# Mutating an antibody Fv against Arabidopsis At4g17700

The target is the uncharacterized Arabidopsis thaliana protein At4g17700: MEEYEFLVRVREAGGFDIEHLMDTKPSSCVIGCREFDNNDDYNAHIVLFARMGIHKYNMIQGTNLQLSCVEKYNYRSPRVYSAFYITLIAKDPDACNSLVTFQTRVVEEGFNMTKLSCNIARPKPGPQENAALPRHSVDLEPVDVFYKGSLPEWPPEDAFNDNI

The starting Fv, numbered sequentially along each chain, is: VH: EVQLVESGGGVVQPGRSLRLSCSASGFTFSDYAMSWVRQAPGKGLEWVAYISYDGSNTRYPDSVKGRFTISRDNSKNTLFLQMDSLRPEDTGVYFCAREWDYEYFDYWGQGTPVTVSS VL: DIQMTQSPSSLSASVGDRVTITCRASQDISNYLTWYQQTPGKAPKLLIYDASNLQTGVPSRFSGSGSGTDYTFTISSLQPEDIATYYCQQYYNLPYTFGQGTKLQIT

Predicted starting complex, target first:
């Protein structure tokens, strides 16, 4: 199977749960799957992206979900952008700290977080809804983030830069 | 600044061939996949060819498969489209476009016109 | 092949109006959708990708929304320079396919 057919299978699976496809990945394909590890040099960026997804969901749904941990992430980084499919555990303080498996897709255009966007932010759907479809088309103001350095906590919405 | 400049268009009879060129500057050409997209007079857009950053993968729609060949020379920052067995329905403006590896097109050239008529 | 259907085919509006253009895919395309602007005699220009993300340098009056098969492009306050034909394009599967275009004119 060629690179393009593999990408279609990844897209049909939704990008989040693709481990079963990786044994058929062509060597030319720039897709990786990672379990989250606090020793990974990229961990601060993944935590920021996870918080972006939760924040967007909370804003739309009127919820107060909080990041508990990142479980895994998949990335596709063809040269000049990176897309991250992040699976994380959120807790709901308003529901006795109940835990929710949550999915978010964040795209970084260019490098050094020149522009970030989030177009999937949702609780993980059940088995019948794990087909390769984003569940949220977020019709909000664009999230254009110009950010470098450490990623301590989510800044306020008005702290993000516009398209410059 | 990203610049894409097409050349090689013209008027040809059906059954003849043309070779289009696209000269790229202002970015690292060998990092990007490229496509050709055409637009018939007064009509919409139609994708006609894709080539990967290193030239190892090419794709075509059925309407041109077997007749059109995309290629690139990364040492000269140049994209090519060889169009054989041209038909009147191939008439249009041909754009080269930079893409994000099976994604969308972020920069387009100004296009080169191709007319296939007797 | 995934067919993309735009509505309306043409549209007239006044400066300051809110303009809405829709695009429907023949199957779910999972937000793999762009909107392009083509001014007369020029090449298309990317405005929106991933259904809702503004390309760098694009004014904030432009926006996109939708999911699944149904997508919407909006100009919140029409400006004279927005006269153009607008195209949606899916990039979920090859062949890449475009909507037929919506010609926007100012009354």
């Amino acid at each position: 199977m060629e690179e393009y057919e593999f990408l279609v299978r990844v897209r049909e699976a939704g990008g989040f749960d693709i481990e079963h496809l990786m044994d058929t990945k062509p060597s030319s394909c720039v897709i990786g799957c990672r379990e989250f590890d606090n020793n990974d040099d990229y961990n601060a960026h993944i935590v920021l992206f996870a918080r972006m997804g939760i924040h967007k969901y909370n804003m739309i749904q009127g919820t107060n979900l909080q990041l508990s941990c990142v479980e895994k992430y998949n990335y596709r980084s063809p040269r000049v952008y990176s897309a991250f499919y992040i699976t994380l555990i959120a807790k709901d303080p308003d529901a006795c700290n109940s835990l929710v498996t949550f999915q978010t897709r964040v795209v970084e255009e260019g490098f050094n977080m020149t522009k970030l966007s989030c177009n999937i932010a949702r609780p993980k759907p059940g088995p019948q809804e794990n087909a390769a479809l984003p569940r949220h088309s977020v019709d909000l103001e664009p999230v254009d983030v110009f950010y470098k350095g450490s990623l301590p906590e989510w800044p306020p919405e008005d702290a993000f830069n516009d398209n410059i | 600044e990203v610049q894409l400049v097409e050349s090689g268009g013209g008027v040809v009879q059906p059954g003849r061939s043309l070779r289009l060129s696209c000269s790229a500057s202002g970015f690292t050409f060998s990092d990007y996949a490229m496509s050709w997209v055409r637009q018939a007079p007064g009509k919409g857009l139609e994708w006609v060819a894709y080539i990967s950053y290193d030239g190892s993968n090419t794709r075509y729609p059925d309407s041109v498969k077997g007749r059109f060949t995309i290629s690139r020379d990364n040492s000269k920052n140049t994209l090519f489209l060889q169009m054989d067995s041209l038909r009147p329905e191939d008439t249009g403006v041909y754009f080269c476009a930079r893409e994000w590896d099976y994604e969308y097109f972020d920069y387009w050239g100004q296009g080169t016109p191709v007319t296939v008529s007797s | 092949d995934i067919q993309m259907t735009q509505s309306p085919s043409s549209l007239s509006a006044s400066v300051g109006d809110r303009v809405t253009i829709t695009c429907r895919a023949s199957q779910d395309i999972s937000n793999y959708l762009t909107w392009y602007q083509q001014t007369p005699g020029k090449a298309p220009k990317l405005l929106i990708y991933d259904a809702s993300n503004l390309q760098t340098g694009v004014p904030s009056r432009f926006s996109g929304s939708g999911s699944g098969t149904d997508y919407t492009f909006t100009i919140s306050s029409l400006q004279p320079e927005d006269i153009a034909t607008y195209y949606c394009q899916q990039y979920y599967n090859l062949p890449y396919t475009f909507g037929q275009g919506t010609k926007l004119q100012i009354t």

Every structure and every effect on binding here comes from a computer prediction, not a measurement.

## Heavy-chain R59Y/E103D, light-chain Y32W

The starting Fv, the first template, cannot be reliably placed on the target, so its contacts are unknown. True or false: heavy-chain R59Y/E103D with light-chain Y32W is predicted to bind less tightly than the template?

False; the two fare equally poorly. The candidate also lacks a dependable pose and is dropped.

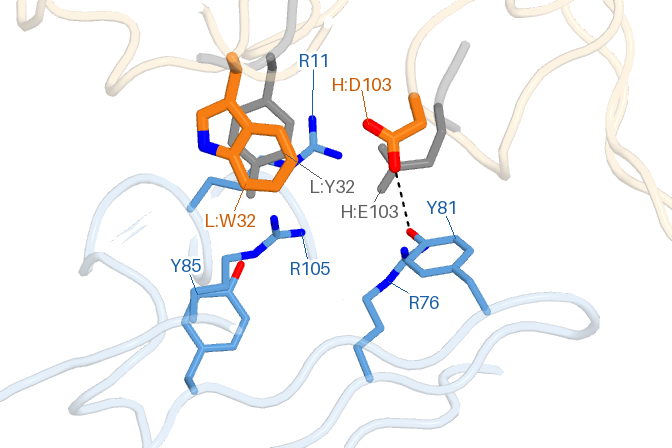
Heavy-chain E103D and light-chain Y32W, with old side chains gray, new ones orange, and target R11, R76, Y81, Y85 and R105 blue. In every panel, a dashed line is a polar contact in that particular model; some don't hold up in repeat predictions, and the text doesn't count them.

## Heavy-chain T58K/R59Y, light-chain N53E

Again, the old residues have no known contacts. Would heavy-chain T58K/R59Y with light-chain N53E be a step backward?

No, it is predicted to be a large step forward. A defined pose appears: heavy-chain Y59 hydrogen-bonds to target E2 and rests against E2 and Y4, while light-chain E53 meets target N119. Heavy-chain K58 has no consistent partner. The tyrosine plausibly anchors the target's N-terminus, but it did not rescue the previous candidate, so credit stays with the combination, which becomes the template.

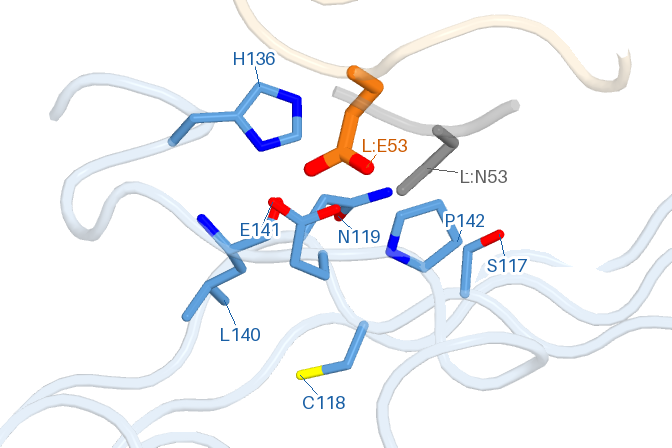
Light-chain N53E with target residues including N119, H136 and L140.

## Light-chain D28S

Light-chain D28 makes no lasting contact with the target. Is the D28S candidate predicted to be the better binder?

No, it is predicted comparable. Serine finds no partner either, suggesting this charge matters little. The template keeps aspartate.

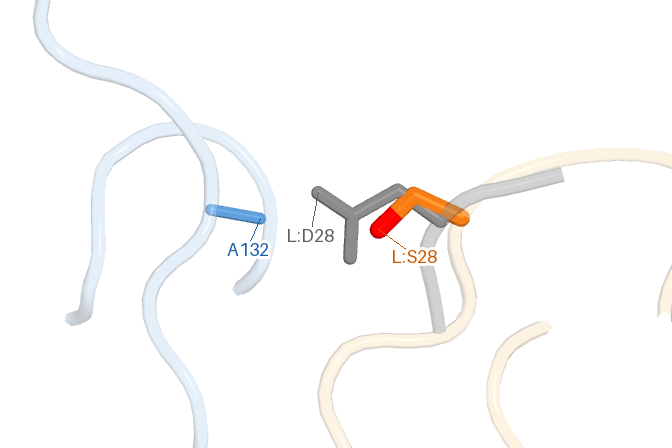
Light-chain D28S with target A132.

## Heavy-chain K58T/E103L, light-chain E53D

Heavy-chain E103 forms salt bridges with target R11 and R135, light-chain E53 touches target N119, and heavy-chain K58 is unengaged. Does heavy-chain K58T/E103L with light-chain E53D reduce predicted binding?

Yes, sharply, and the candidate is dropped. No reliable pose remains. Leucine cannot pair with arginine's charge, a likely cause, although the other mutations may contribute.

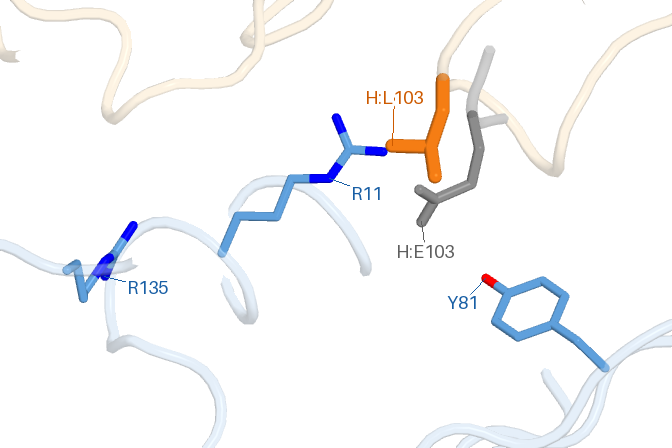
Heavy-chain E103L with target R11, Y81 and R135.

## Heavy-chain S30E

Heavy-chain S30, in CDR-H1, only grazes target R79. Does S30E improve recognition of the target?

No; predicted recognition is essentially unaffected. Glutamate also just brushes R79, forming no salt bridge. Heavy-chain F27 and Y32 gain contact with target F111 without evident benefit, and the template stands.

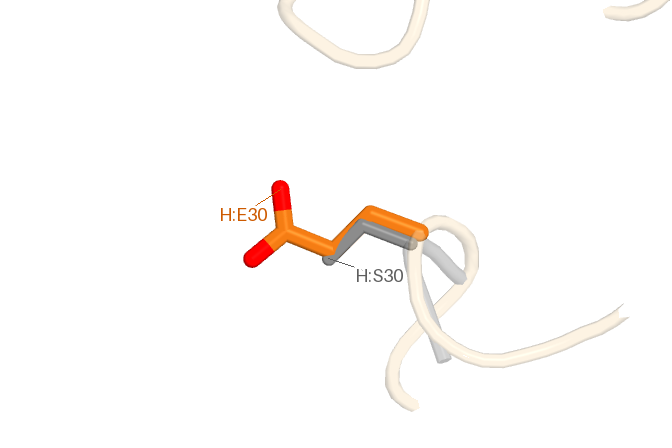
Heavy-chain S30E, with no target residue near enough to draw.

## Heavy-chain K58T, light-chain E53N/L94W

Light-chain L94, in CDR-L3, lies against target Y4 and light-chain E53 against target N119; heavy-chain K58 is free. True or false: heavy-chain K58T with light-chain E53N/L94W is expected to bind less tightly than the template?

True, far less tightly in the prediction. The pose becomes uncertain and nothing is kept. Tryptophan may be too bulky beside target Y4, but the two reversions could also be responsible.

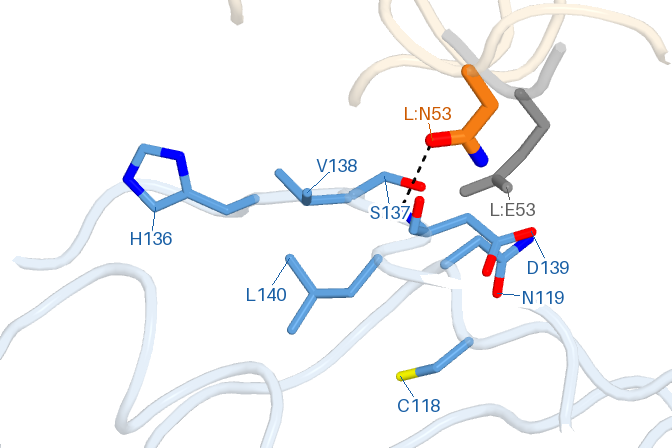
Light-chain E53N with target residues including N119, H136 and S137.

## Heavy-chain K58T, light-chain Y32W/E53N

Light-chain Y32, in CDR-L1, leans on target R11 and R135. Would light-chain Y32W, joined to the same heavy-chain K58T and light-chain E53N reversions, be a step backward?

Yes, predicted binding worsens, so the template stays. Light-chain W32 keeps only target R11, light-chain N53 scarcely reaches target N119, and heavy-chain T58 is unengaged. Thinner packing may explain the decline.

Still, this candidate has a defined pose, and it differs from the first candidate only in having glutamate instead of aspartate at heavy-chain 103. The longer acid's reach therefore seems important.

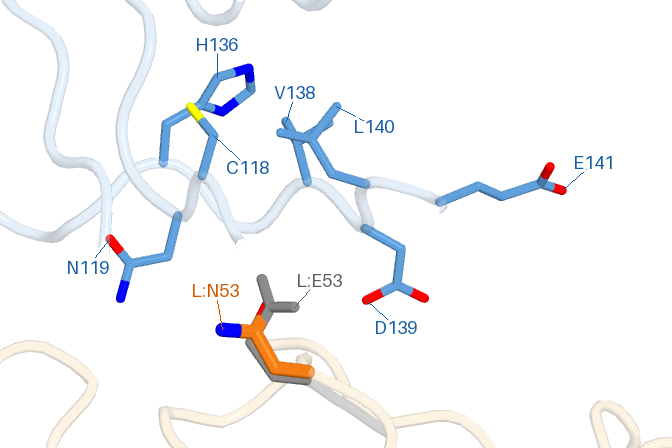
Light-chain E53N with target residues including C118, N119 and H136.

## Heavy-chain S52K, light-chain S30R/N31S

Heavy-chain S52, in CDR-H2, has no steady partner. Light-chain S30 shares a backbone hydrogen bond with target R135, and light-chain N31 bonds to the backbone of target H136. Is heavy-chain S52K with light-chain S30R/N31S predicted to make the better binder?

Yes, it is predicted better and becomes the template. Heavy-chain K52 forms a salt bridge with target E3 and hydrogen-bonds to the backbone of target S28. Light-chain R30 keeps the R135 bond and reaches the target backbone at E12, N130 and A131, while light-chain S31 and D50 settle against target R135. Long, positive side chains probably suit these acidic spots, though no mutation is isolated here.

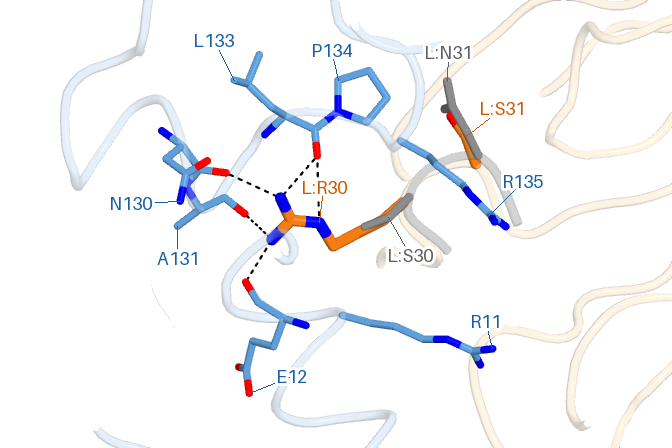
Light-chain S30R/N31S with target residues including E12, N130, A131 and R135.

## Light-chain S31N

Light-chain S31 sits against target R135. Does the reversion S31N reduce binding?

No, predicted binding holds. The pose shifts, the asparagine meets target P155, and light-chain R30, Y32 and D50 lose contacts with target R135. The template keeps serine, but the preceding gain probably owes more to the lysine, the arginine or both.

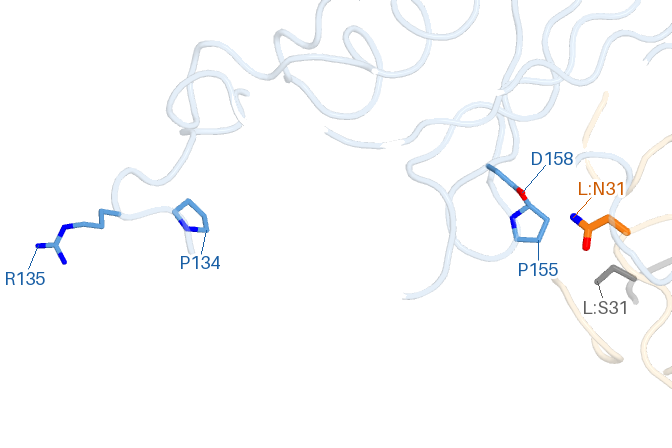
Light-chain S31N with target P134, R135, P155 and D158.

## Light-chain Y91D

Light-chain Y91 hydrogen-bonds to target R135 and, through its backbone, to target R11. Does Y91D improve recognition?

No; computed recognition is about the same, and tyrosine stays. Aspartate loses the R135 bond but preserves the backbone bond, which needs no particular side chain. New contacts from light-chain E53 and L54 to target L140 may offset the loss.

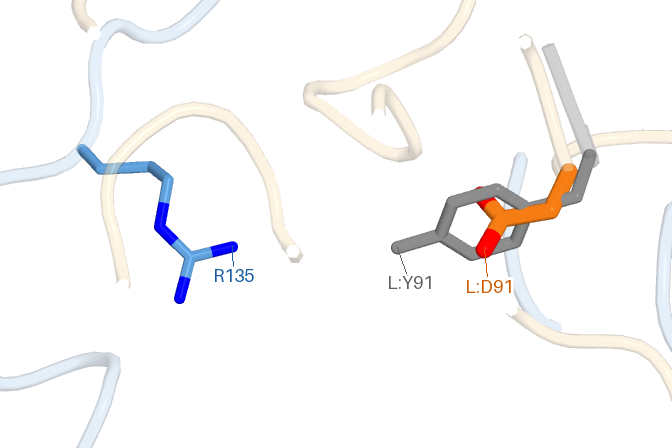
Light-chain Y91D with target R135.

## Heavy-chain Y32W, light-chain R30Y

Heavy-chain Y32 touches target V80, and light-chain R30 bonds to the target backbone at E12, N130, A131 and R135. True or false: heavy-chain Y32W with light-chain R30Y weakens modelled binding?

False; it is roughly equal, and the template is unchanged. Tryptophan still covers V80. Light-chain Y30 retains only the R135 bond but lies against target A132, so packing may compensate for lost hydrogen bonds.

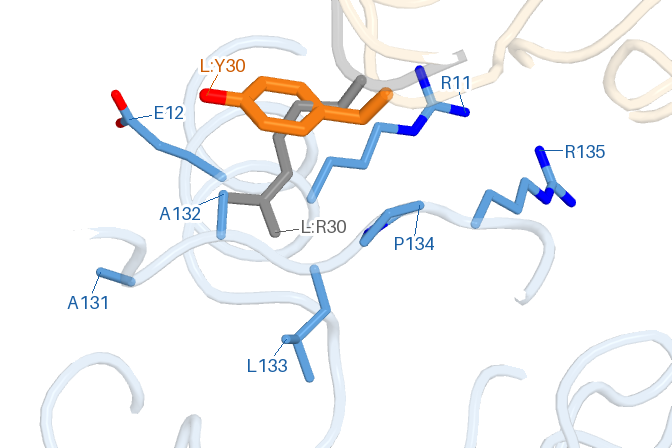
Light-chain R30Y with target residues including E12, A132 and R135.

## Heavy-chain Y32W/D54E/W100R

Heavy-chain W100, in CDR-H3, rests against target Y81 and E109. Heavy-chain Y32 meets target V80, while heavy-chain D54 lacks a stable contact. Would Y32W/D54E/W100R be a step backward?

No, it is a predicted step forward, and all three enter the template. The arginine lies along target V80 and Y81 and forms a salt bridge with E109. The new tryptophan keeps the V80 contact, and the glutamate stays unengaged. Arginine is the likeliest contributor, since it preserves packing while adding a complementary charge, but it is never tested alone.

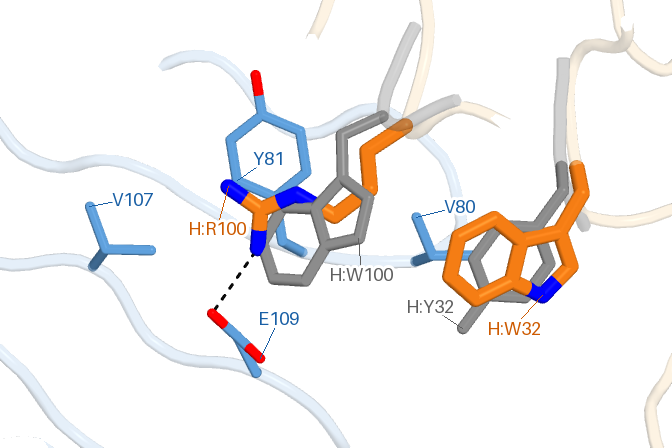
Heavy-chain Y32W/W100R with target V80, Y81, V107 and E109.

## Light-chain S31E/D50W

Light-chain S31 touches target R135; light-chain D50, in CDR-L2, pairs with that arginine's charge and hydrogen-bonds to target N119. Is the S31E/D50W candidate predicted to be the better binder?

No, it is predicted comparable and is not kept. The glutamate has no steady partner, while tryptophan spreads over target R105, N119 and I120 and bonds to the N119 backbone. This packing may balance the lost salt bridge.

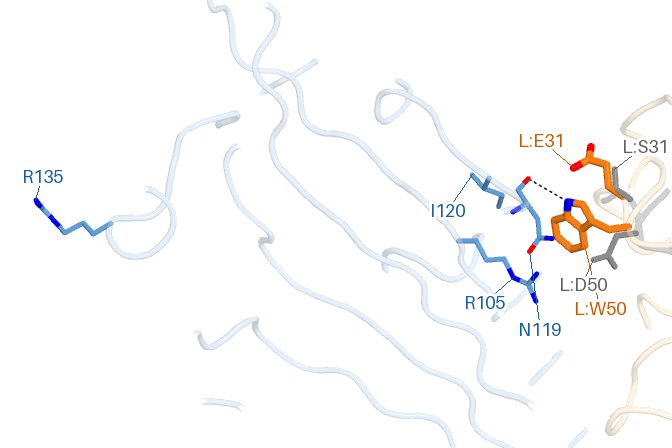
Light-chain S31E/D50W with target R105, N119, I120 and R135.

## Light-chain E53T/Y92E

Light-chain E53 now only skims target N119, H136 and S137. Light-chain Y92 presses against target V8 and R11, and its backbone bonds to R11. Does E53T/Y92E reduce binding?

Yes, predicted binding falls steeply, and the template stands. The pose shifts, with threonine meeting target P142. Light-chain E92 keeps the backbone bond but loses the ring's packing, a likely cause that cannot be separated from E53T.

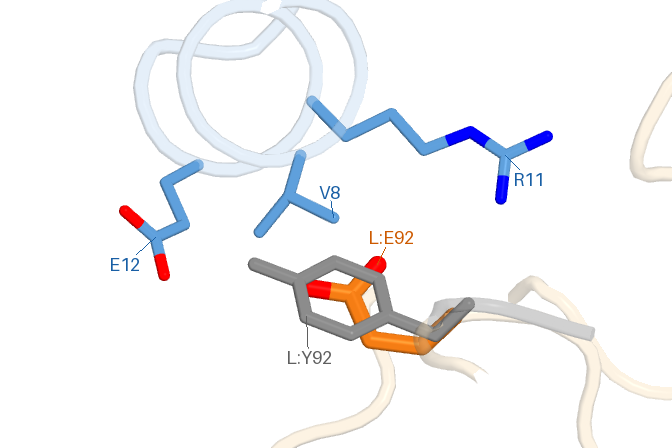
Light-chain Y92E with target V8, R11 and E12.

## Heavy-chain Y32W/S52K/D54E/T58K/R59Y/W100R, light-chain S30R/N31S/N53E

The best design overall carries these mutations. It has a confidently modelled interface and is predicted to bind far better than the starting Fv.

Its sequence is: VH: EVQLVESGGGVVQPGRSLRLSCSASGFTFSDWAMSWVRQAPGKGLEWVAYIKYEGSNKYYPDSVKGRFTISRDNSKNTLFLQMDSLRPEDTGVYFCARERDYEYFDYWGQGTPVTVSS VL: DIQMTQSPSSLSASVGDRVTITCRASQDIRSYLTWYQQTPGKAPKLLIYDASELQTGVPSRFSGSGSGTDYTFTISSLQPEDIATYYCQQYYNLPYTFGQGTKLQIT

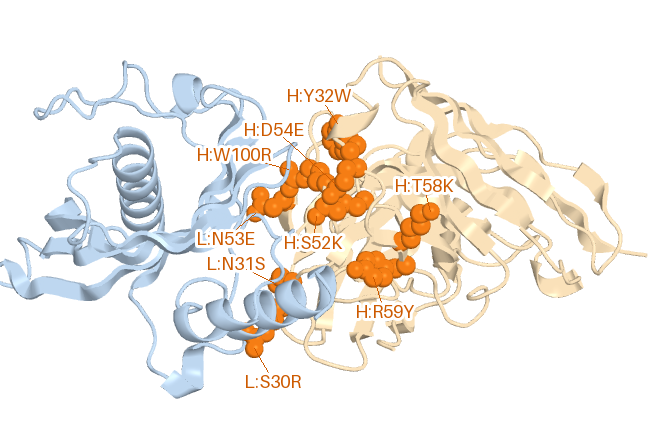
The final complex, with the target pale blue, the binder pale orange and the mutated side chains as orange spheres.

What does this target want from a binder? The predictions favor matched charges on the heavy chain: glutamate at 103 for target R11, aspartates at 31 and 101 for target R79 and R76, and long basic residues at 52 and 100 for target E3 and E109. They also favor aromatic or hydrophobic packing along the target's N-terminal helix, supplied by heavy-chain Y59 and Y102 and light-chain Y32, Y92 and L94. Some of these roles rest on modelled contacts alone.

Heavy-chain 30 and light-chain 28, 30, 31, 50 and 91 tolerate the alternatives tried. The predictions argue against shortening or neutralizing heavy-chain E103, trading light-chain Y92 for an acid, placing tryptophan at light-chain 32 or 94, and giving up heavy-chain K58 and light-chain E53 together, although most of these warnings come from combined mutations.